# Designing a nanobody against an HTH marR-type domain-containing protein

The target, an HTH marR-type domain-containing protein: MNTHEIFHTINQLSRYLTNRINEELKPLGIYSSQWTVIYVLKTKGSLTQKEICQYLAIEAPPMTRTIQRLLTQGYVKQIQGKDKREKYIQLTEVALEKYPTWEAATLQVNDSLLSAIPSHSHEELSQQLKGWYKQLS

The starting nanobody, numbered sequentially: EVQLVESGGGLVQPGGSLTLSCAASGFRSRNYILAWYRQAPGKKRELVAFIDREGNAYYMDSVKGRFTISRDNAKNSVYLQMNSLRAEDTAVYYCAAISLSTPEMSWGQGTLVTVSS

Here is the predicted structure of the unmutated complex.
């Protein structure tokens, strides 16, 4: 096994999947980077930028740009936490109304991409990837 | 100025069919995602189907295979063909125009679909 091939393949797959998700989301007016933040906020609730960065393993500068775009589009708002120095990021009502359209598009891409792998292998693959990430982080 | 007017609702028996229509005015519909939402009594308004500017149609699982959304940009209109209707499809159906560049969504006043068992 050439270990360089493993990491080249992971990088190729990551770029391919991101491009496919972007293509599907483009007609809906958002990028995959924005969708990722929206998904986390929907499923985890309101979070600070630091918490979003930690969960997604994304550096602060690109996250700041993504959050600024979402603020400008009116899909997120900042709210003050109990500690006045903390600002939480929350989905707006209109983002929640549009969320099913973004989710439907991304699920359709996910189903299409995963069809290349037998359905009985999906859970095993997921557990292997999660286990690997947990060991490294 | 943006107006959306639904029509085609009514009373239908289970297994029956209806076609909903939505006529848009005050904007060029080709610049928007067009969608159907519905609200059953006591429930939140939920997405049913939408169609993007390129004509790609998307459906929620509860209606997939039974409903067909289409758009006619020349007529500024969107349609929902509903087949194999069930009691749980009873709701007020709303047409929506979804902006890509702003947070705005434009809504019609709704048309009632009743599926009586």
């Amino acid at each position: 096994m050439n270990t360089h091939e493993i990491f080249h393949t992971i990088n190729q797959l990551s770029r391919y999947l991101t491009n496919r998700i972007n293509e599907e989301l483009k007609p809906l007016g958002i990028y995959s980077s924005q969708w990722t933040v929206i998904y986390v906020l929907k499923t985890k609730g309101s979070l600070t930028q630091k918490e979003i960065c930690q969960y997604l393993a994304i550096e602060a500068p690109p996250m700041t740009r993504t959050i600024q775009r979402l603020l400008t589009q009116g899909y997120v708002k900042q709210i003050q936490g109990k500690d006045k120095r903390e600002k939480y990021i929350q989905l707006t009502e209109v983002a929640l109304e549009k969320y099913p359209t973004w989710e439907a598009a991304t699920l359709q891409v996910n189903d299409s991409l995963l069809s290349a792998i037998p359905s009985h292998s999906h859970e095993e693959l997921s557990q292997q990837l999660k286990g690997w990430y947990k060991q490294l982080s | 100025e943006v107006q959306l007017v639904e029509s085609g609702g009514g009373l239908v028996q289970p297994g029956g069919s209806l076609t909903l229509s939505c006529a848009a005015s005050g904007f060029r519909s080709r610049n928007y995602i067009l969608a159907w939402y519905r609200q059953a009594p006591g429930k939140k308004r939920e997405l049913v189907a939408f169609i993007d500017r390129e004509g790609n149609a998307y459906y929620m699982d509860s209606v997939k295979g039974r409903f067909t959304i289409s758009r006619d940009n020349a007529k500024n209109s969107v349609y929902l063909q509903m087949n194999s209707l069930r009691a749980e499809d009873t709701a007020v159906y709303y047409c929506a125009a979804i902006s890509l560049s702003t947070p705005e969504m434009s809504w019609g006043q709704g048309t009632l679909v009743t599926v009586s068992s």

All structures and binding outcomes here were computed rather than measured.

1. The first mutant combined Y58->F in CDR2 with S99->D and P103->L in CDR3. Predicted affinity decreased sharply. In the starting design, Y58 hydrogen-bonded to target E24, the S99 backbone bonded to target K98, and P103 rested against target G74 and V94. Phenylalanine lacks tyrosine's hydroxyl, a plausible cost, but the mutant could not be placed reliably, so its contacts were unknown.

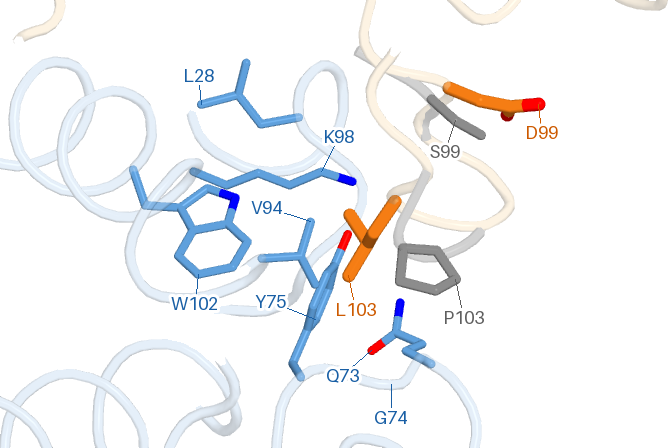
P103->L and S99->D overlaid on the earlier pose near target G74, V94 and K98, with old side chains gray, new ones orange and target residues blue. Here and below, any dashes link polar atoms that lie close in one sampled model; some don't hold up in repeat predictions, and the text doesn't count them.

2. I33->L in CDR1 and P103->F made the nanobody far less likely to bind, by the model. I33 had made a hydrophobic contact with target L28, and no dependable complex emerged after the change. Both new residues were nonpolar, so shape or bulk may have been the problem.

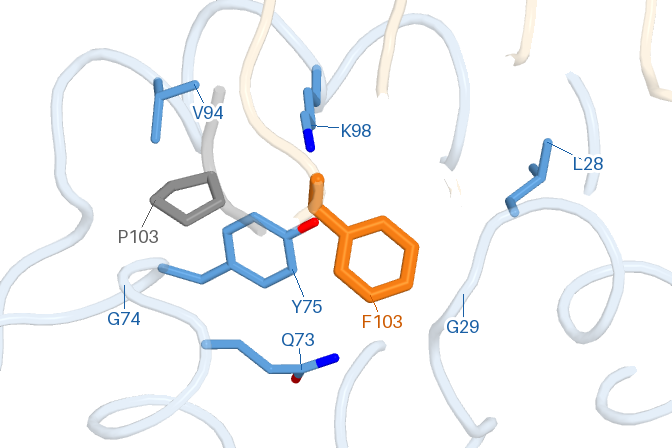
P103->F overlaid near target G74, Y75 and V94.

3. Together, F50->L in CDR2, Y58->F and I98->S in CDR3 were predicted to be very damaging. F50 had lain against target L28, T101 and A104, and I98 against target K98. Smaller side chains would probably cover that surface less well, although the new arrangement was uncertain.

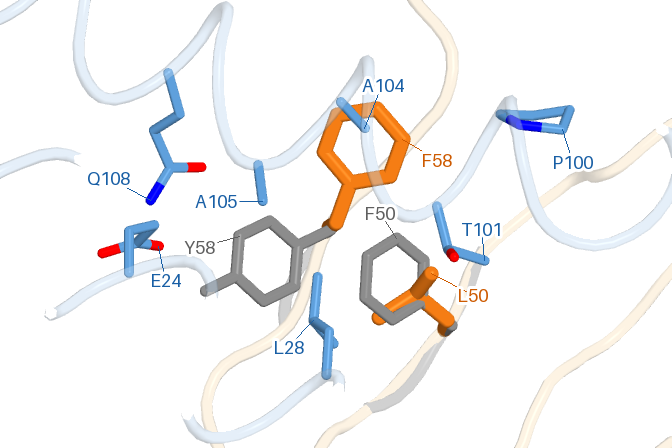
Y58->F and F50->L overlaid near target E24, L28, T101 and A104.

4. A mutant carrying I33->V and F50->T was far inferior by the score. Both substitutions shrank side chains that had touched target L28, perhaps leaving this leucine exposed. The model found no convincing way to seat the binder.

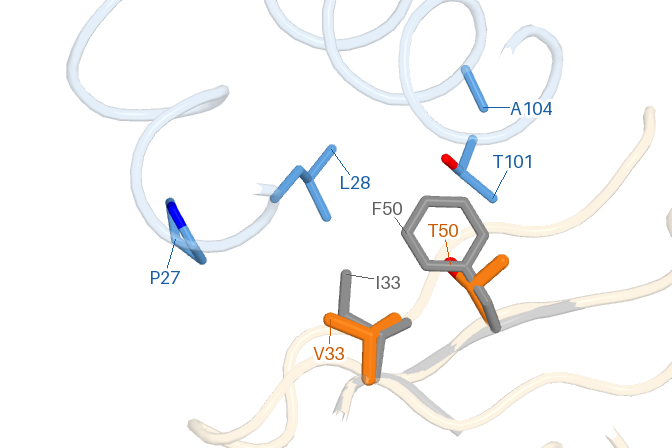
F50->T and I33->V overlaid near target L28, T101 and A104.

5. With E54->M in CDR2 and P103->G, predicted affinity fell steeply. E54 had only grazed target P27, and the mutant's contacts could not be established. Replacing rigid proline with glycine may have loosened CDR3.

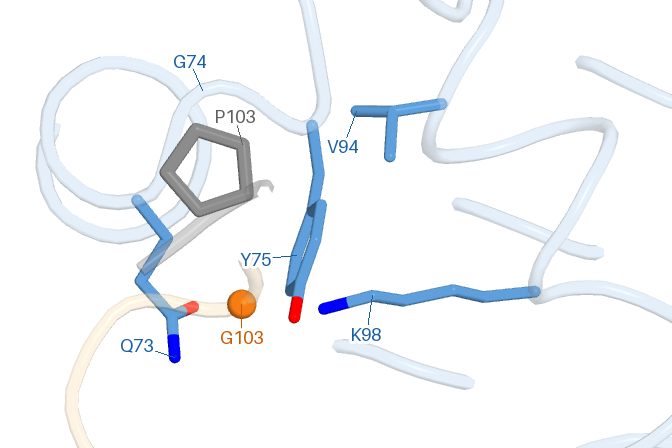
P103->G overlaid near target G74 and V94.

6. Pairing F50->T with T102->S in CDR3 made binding much less likely, by the model. T102 had hydrogen-bonded to target K98 through its backbone, which serine could also do. That made the missing F50 ring the likelier cause, though there was no trustworthy structure to check.

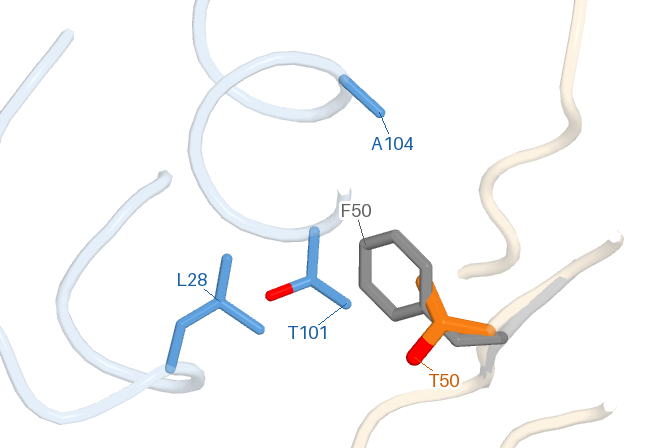
F50->T overlaid near target L28, T101 and A104.

7. Next came F50->Y and P103->S, a pair predicted to be severely damaging. Tyrosine kept the ring that had met target L28, T101 and A104, yet the binder's position became uncertain. Either burying a hydroxyl or losing the proline could have been responsible.

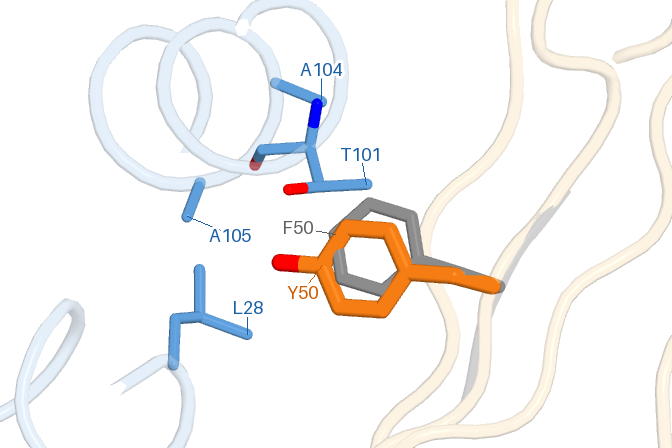
F50->Y overlaid near target L28, T101, A104 and A105.

8. Predicted affinity dropped greatly when F50->A joined the CDR3 substitutions L100->I and T102->N. Binder L100 had leaned on target P27 and L28, so two side chains around L28 changed at once. This may have stripped away hydrophobic packing, but the new interface was unresolved.

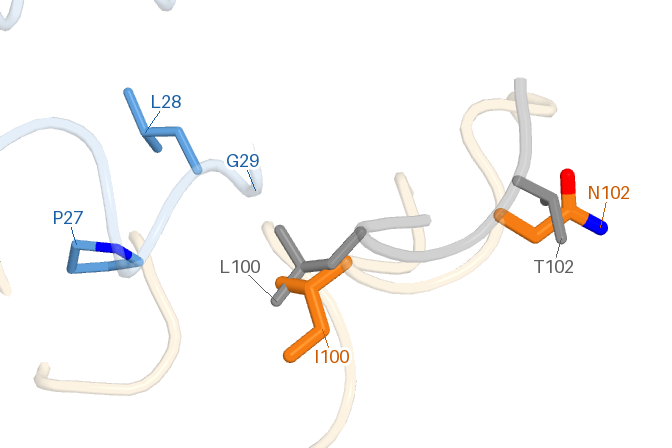
L100->I and T102->N overlaid near target P27, L28 and G29.

9. With N56->R in CDR2 and L100->M, predicted affinity increased over the starting design. N56 had lacked a steady partner, whereas the longer, positively charged arginine formed a salt bridge with target E24. M100 still packed against target P27 but no longer L28, and binder D52 lost its contact with P27. The salt bridge plausibly helped, though it was not tested alone. This mutant became the best design so far.

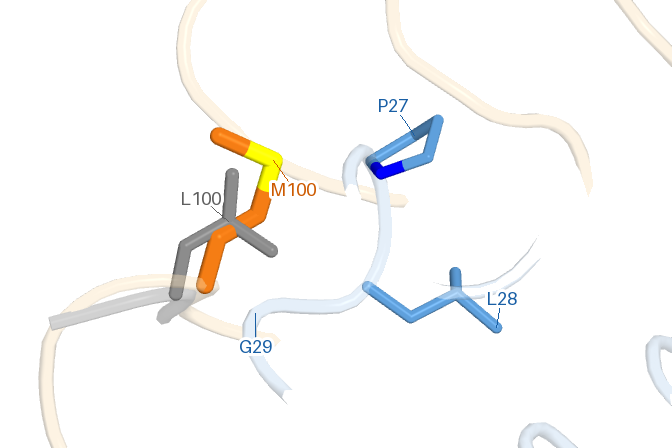
L100->M beside target P27, L28 and G29.

10. R56->N, A57->T in CDR2 and P103->H gave a mutant far inferior by the score to the best design so far. The reversion removed the charge that paired with target E24. A57 had made no consistent contact, while P103 had rested on target V94. Without a reliable complex, their contributions remained unclear.

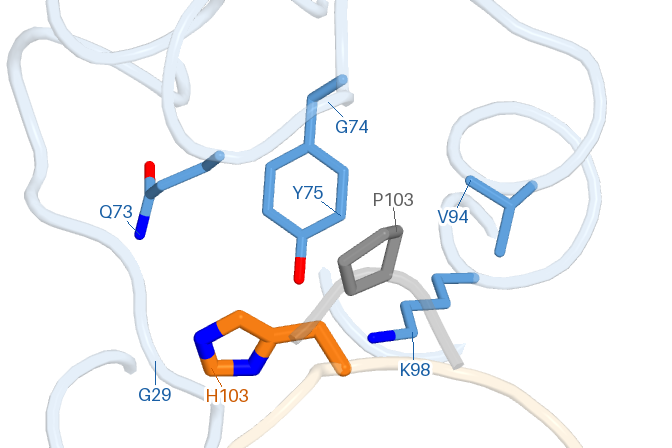
P103->H overlaid near target Y75, V94 and K98.

11. The CDR3 substitutions I98->Y, M100->A and E104->G were predicted to be advantageous. Binder Y98 kept the packing against target K98 and also reached target T101, adding packing and a hydrogen bond, as a ring tipped with a hydroxyl can. A100 touched target L28 instead of P27, and position 104 stayed peripheral. Binder D52 regained target P27, but R45 lost a salt bridge to target E97, and P103 and M105 stopped packing on target V94. The tyrosine may have outweighed those losses. All three substitutions were carried forward.

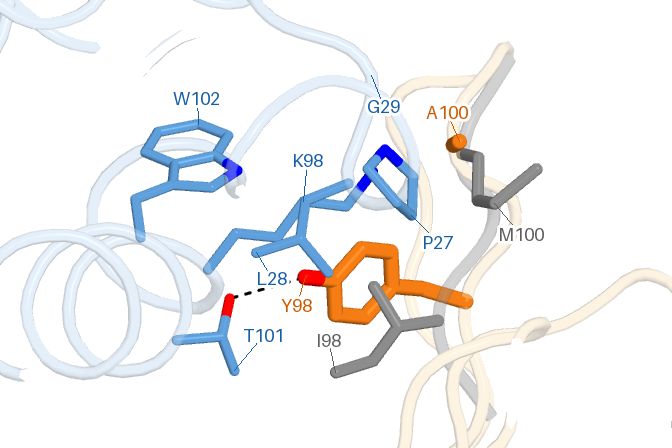
I98->Y and M100->A beside target P27, L28, K98 and T101.

12. F50->A, Y98->I and A100->D left the nanobody much less likely to bind, by the model. Both rings that had met target T101 were gone, and a charge replaced the methyl group beside hydrophobic target L28. Any of these could explain why no credible complex appeared.

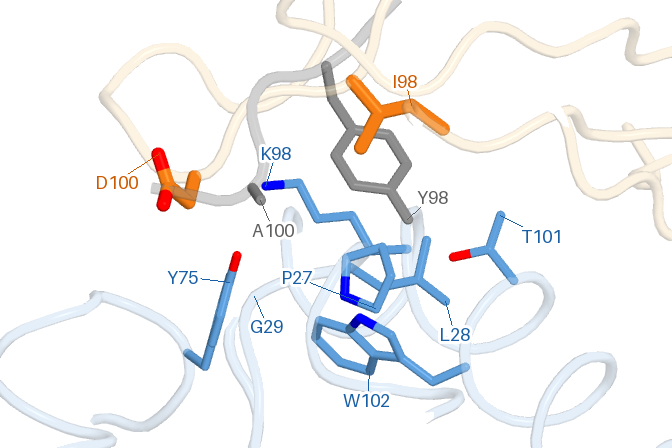
Y98->I and A100->D overlaid near target L28, K98 and T101.

13. A mutant with R30->S in CDR1 and D52->T in CDR2 was superior by the score. Position 30 had no steady target contact before or after, and position 52 packed against target P27 in both designs. The contacts therefore did not explain the gain, although neutral threonine may suit a nonpolar proline ring better than aspartate does. Both substitutions joined the best design so far.

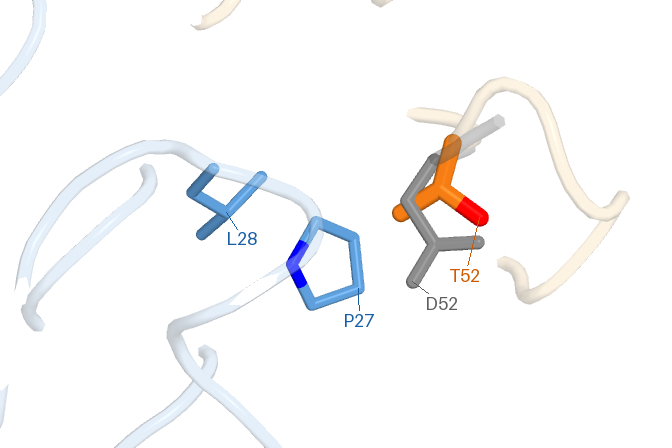
D52->T beside target P27 and L28.

14. Combining Y58->V, S99->D and P103->A caused a large decrease in predicted affinity. V58 touched target A104 and Q108 but lost tyrosine's hydrogen bond to E24 and its packing against E24 and A105. Binder D61 also came close to target D111, a potentially repulsive pairing. A backbone hydrogen bond from D99 to target K98 and a contact between A103 and target V94 apparently did not compensate.

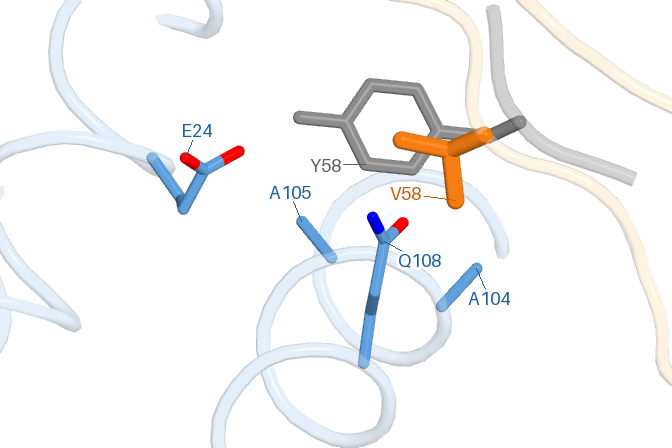
Y58->V beside target E24, A104, A105 and Q108.

15. Y98->A with G104->L was predicted to be highly damaging. Alanine could hardly reproduce tyrosine's contacts with target K98 and T101, and leucine added bulk where glycine had just brushed target V94 and K98. Either might have mattered, and the mutant's placement was too uncertain to interpret.

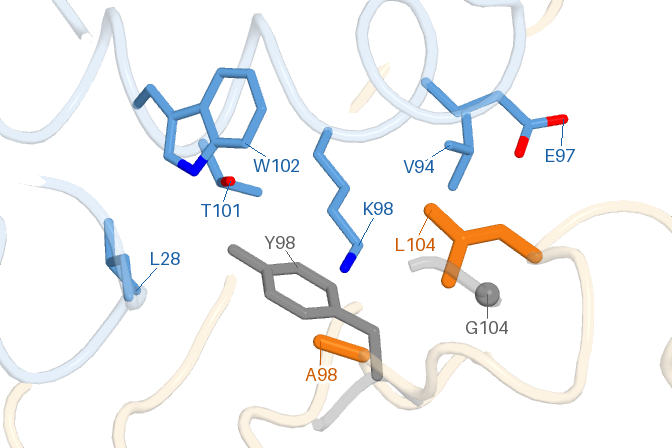
Y98->A and G104->L overlaid near target V94, K98 and T101.

16. The combination of Y58->F, P103->Y and G104->M was greatly inferior by the score. The nanobody adopted a different pose: F58 lay against target D111 instead of E24, A105 and Q108, Y103 met target P27, and M104 had no steady partner. Losing the hydrogen bond to E24 may have encouraged the shift, as might the bulkier CDR3.

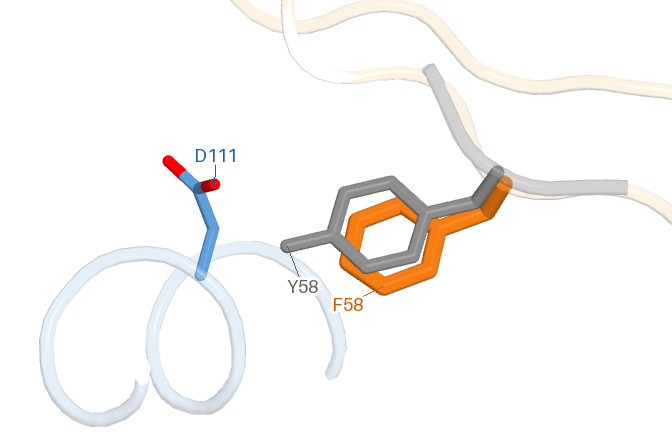
Y58->F near target D111, with the earlier binder laid onto the new pose.

The best design overall was mutant 13, which carried R30->S, D52->T, N56->R, I98->Y, L100->A and E104->G relative to the start. By the model, it was far more likely to bind than the starting nanobody, and its interface was predicted with confidence.

Its sequence: EVQLVESGGGLVQPGGSLTLSCAASGFRSSNYILAWYRQAPGKKRELVAFITREGRAYYMDSVKGRFTISRDNAKNSVYLQMNSLRAEDTAVYYCAAYSASTPGMSWGQGTLVTVSS

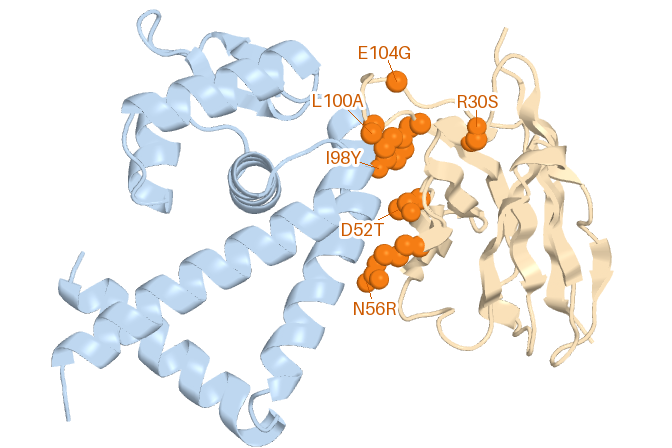
The final complex, with the target pale blue, the binder pale orange and side chains that differ from the start as orange spheres.

The predictions favored a binder that covered target P27 and L28 with uncharged side chains: T52 on the proline, and hydrophobic I33, F50 and A100 around the leucine. They favored arginine at 56 and tyrosine at 58 as polar partners for target E24, and tyrosine at 98 to span target K98 and T101. Framework residues also carried the interface, with L47 against target P100 and T101, Y37 hydrogen-bonded to the backbone of target E97, and W107 packed on E97. In CDR3, M105 lay along target E97 and K98, while the T102 backbone bonded to K98.

The predictions argued against replacing F50 or Y58, shrinking Y98, or exchanging P103, even though that proline made only light contact in the final design. Every mutant with such a change fared far worse, but each carried other substitutions too, so these cautions rest on recurring patterns rather than isolated effects.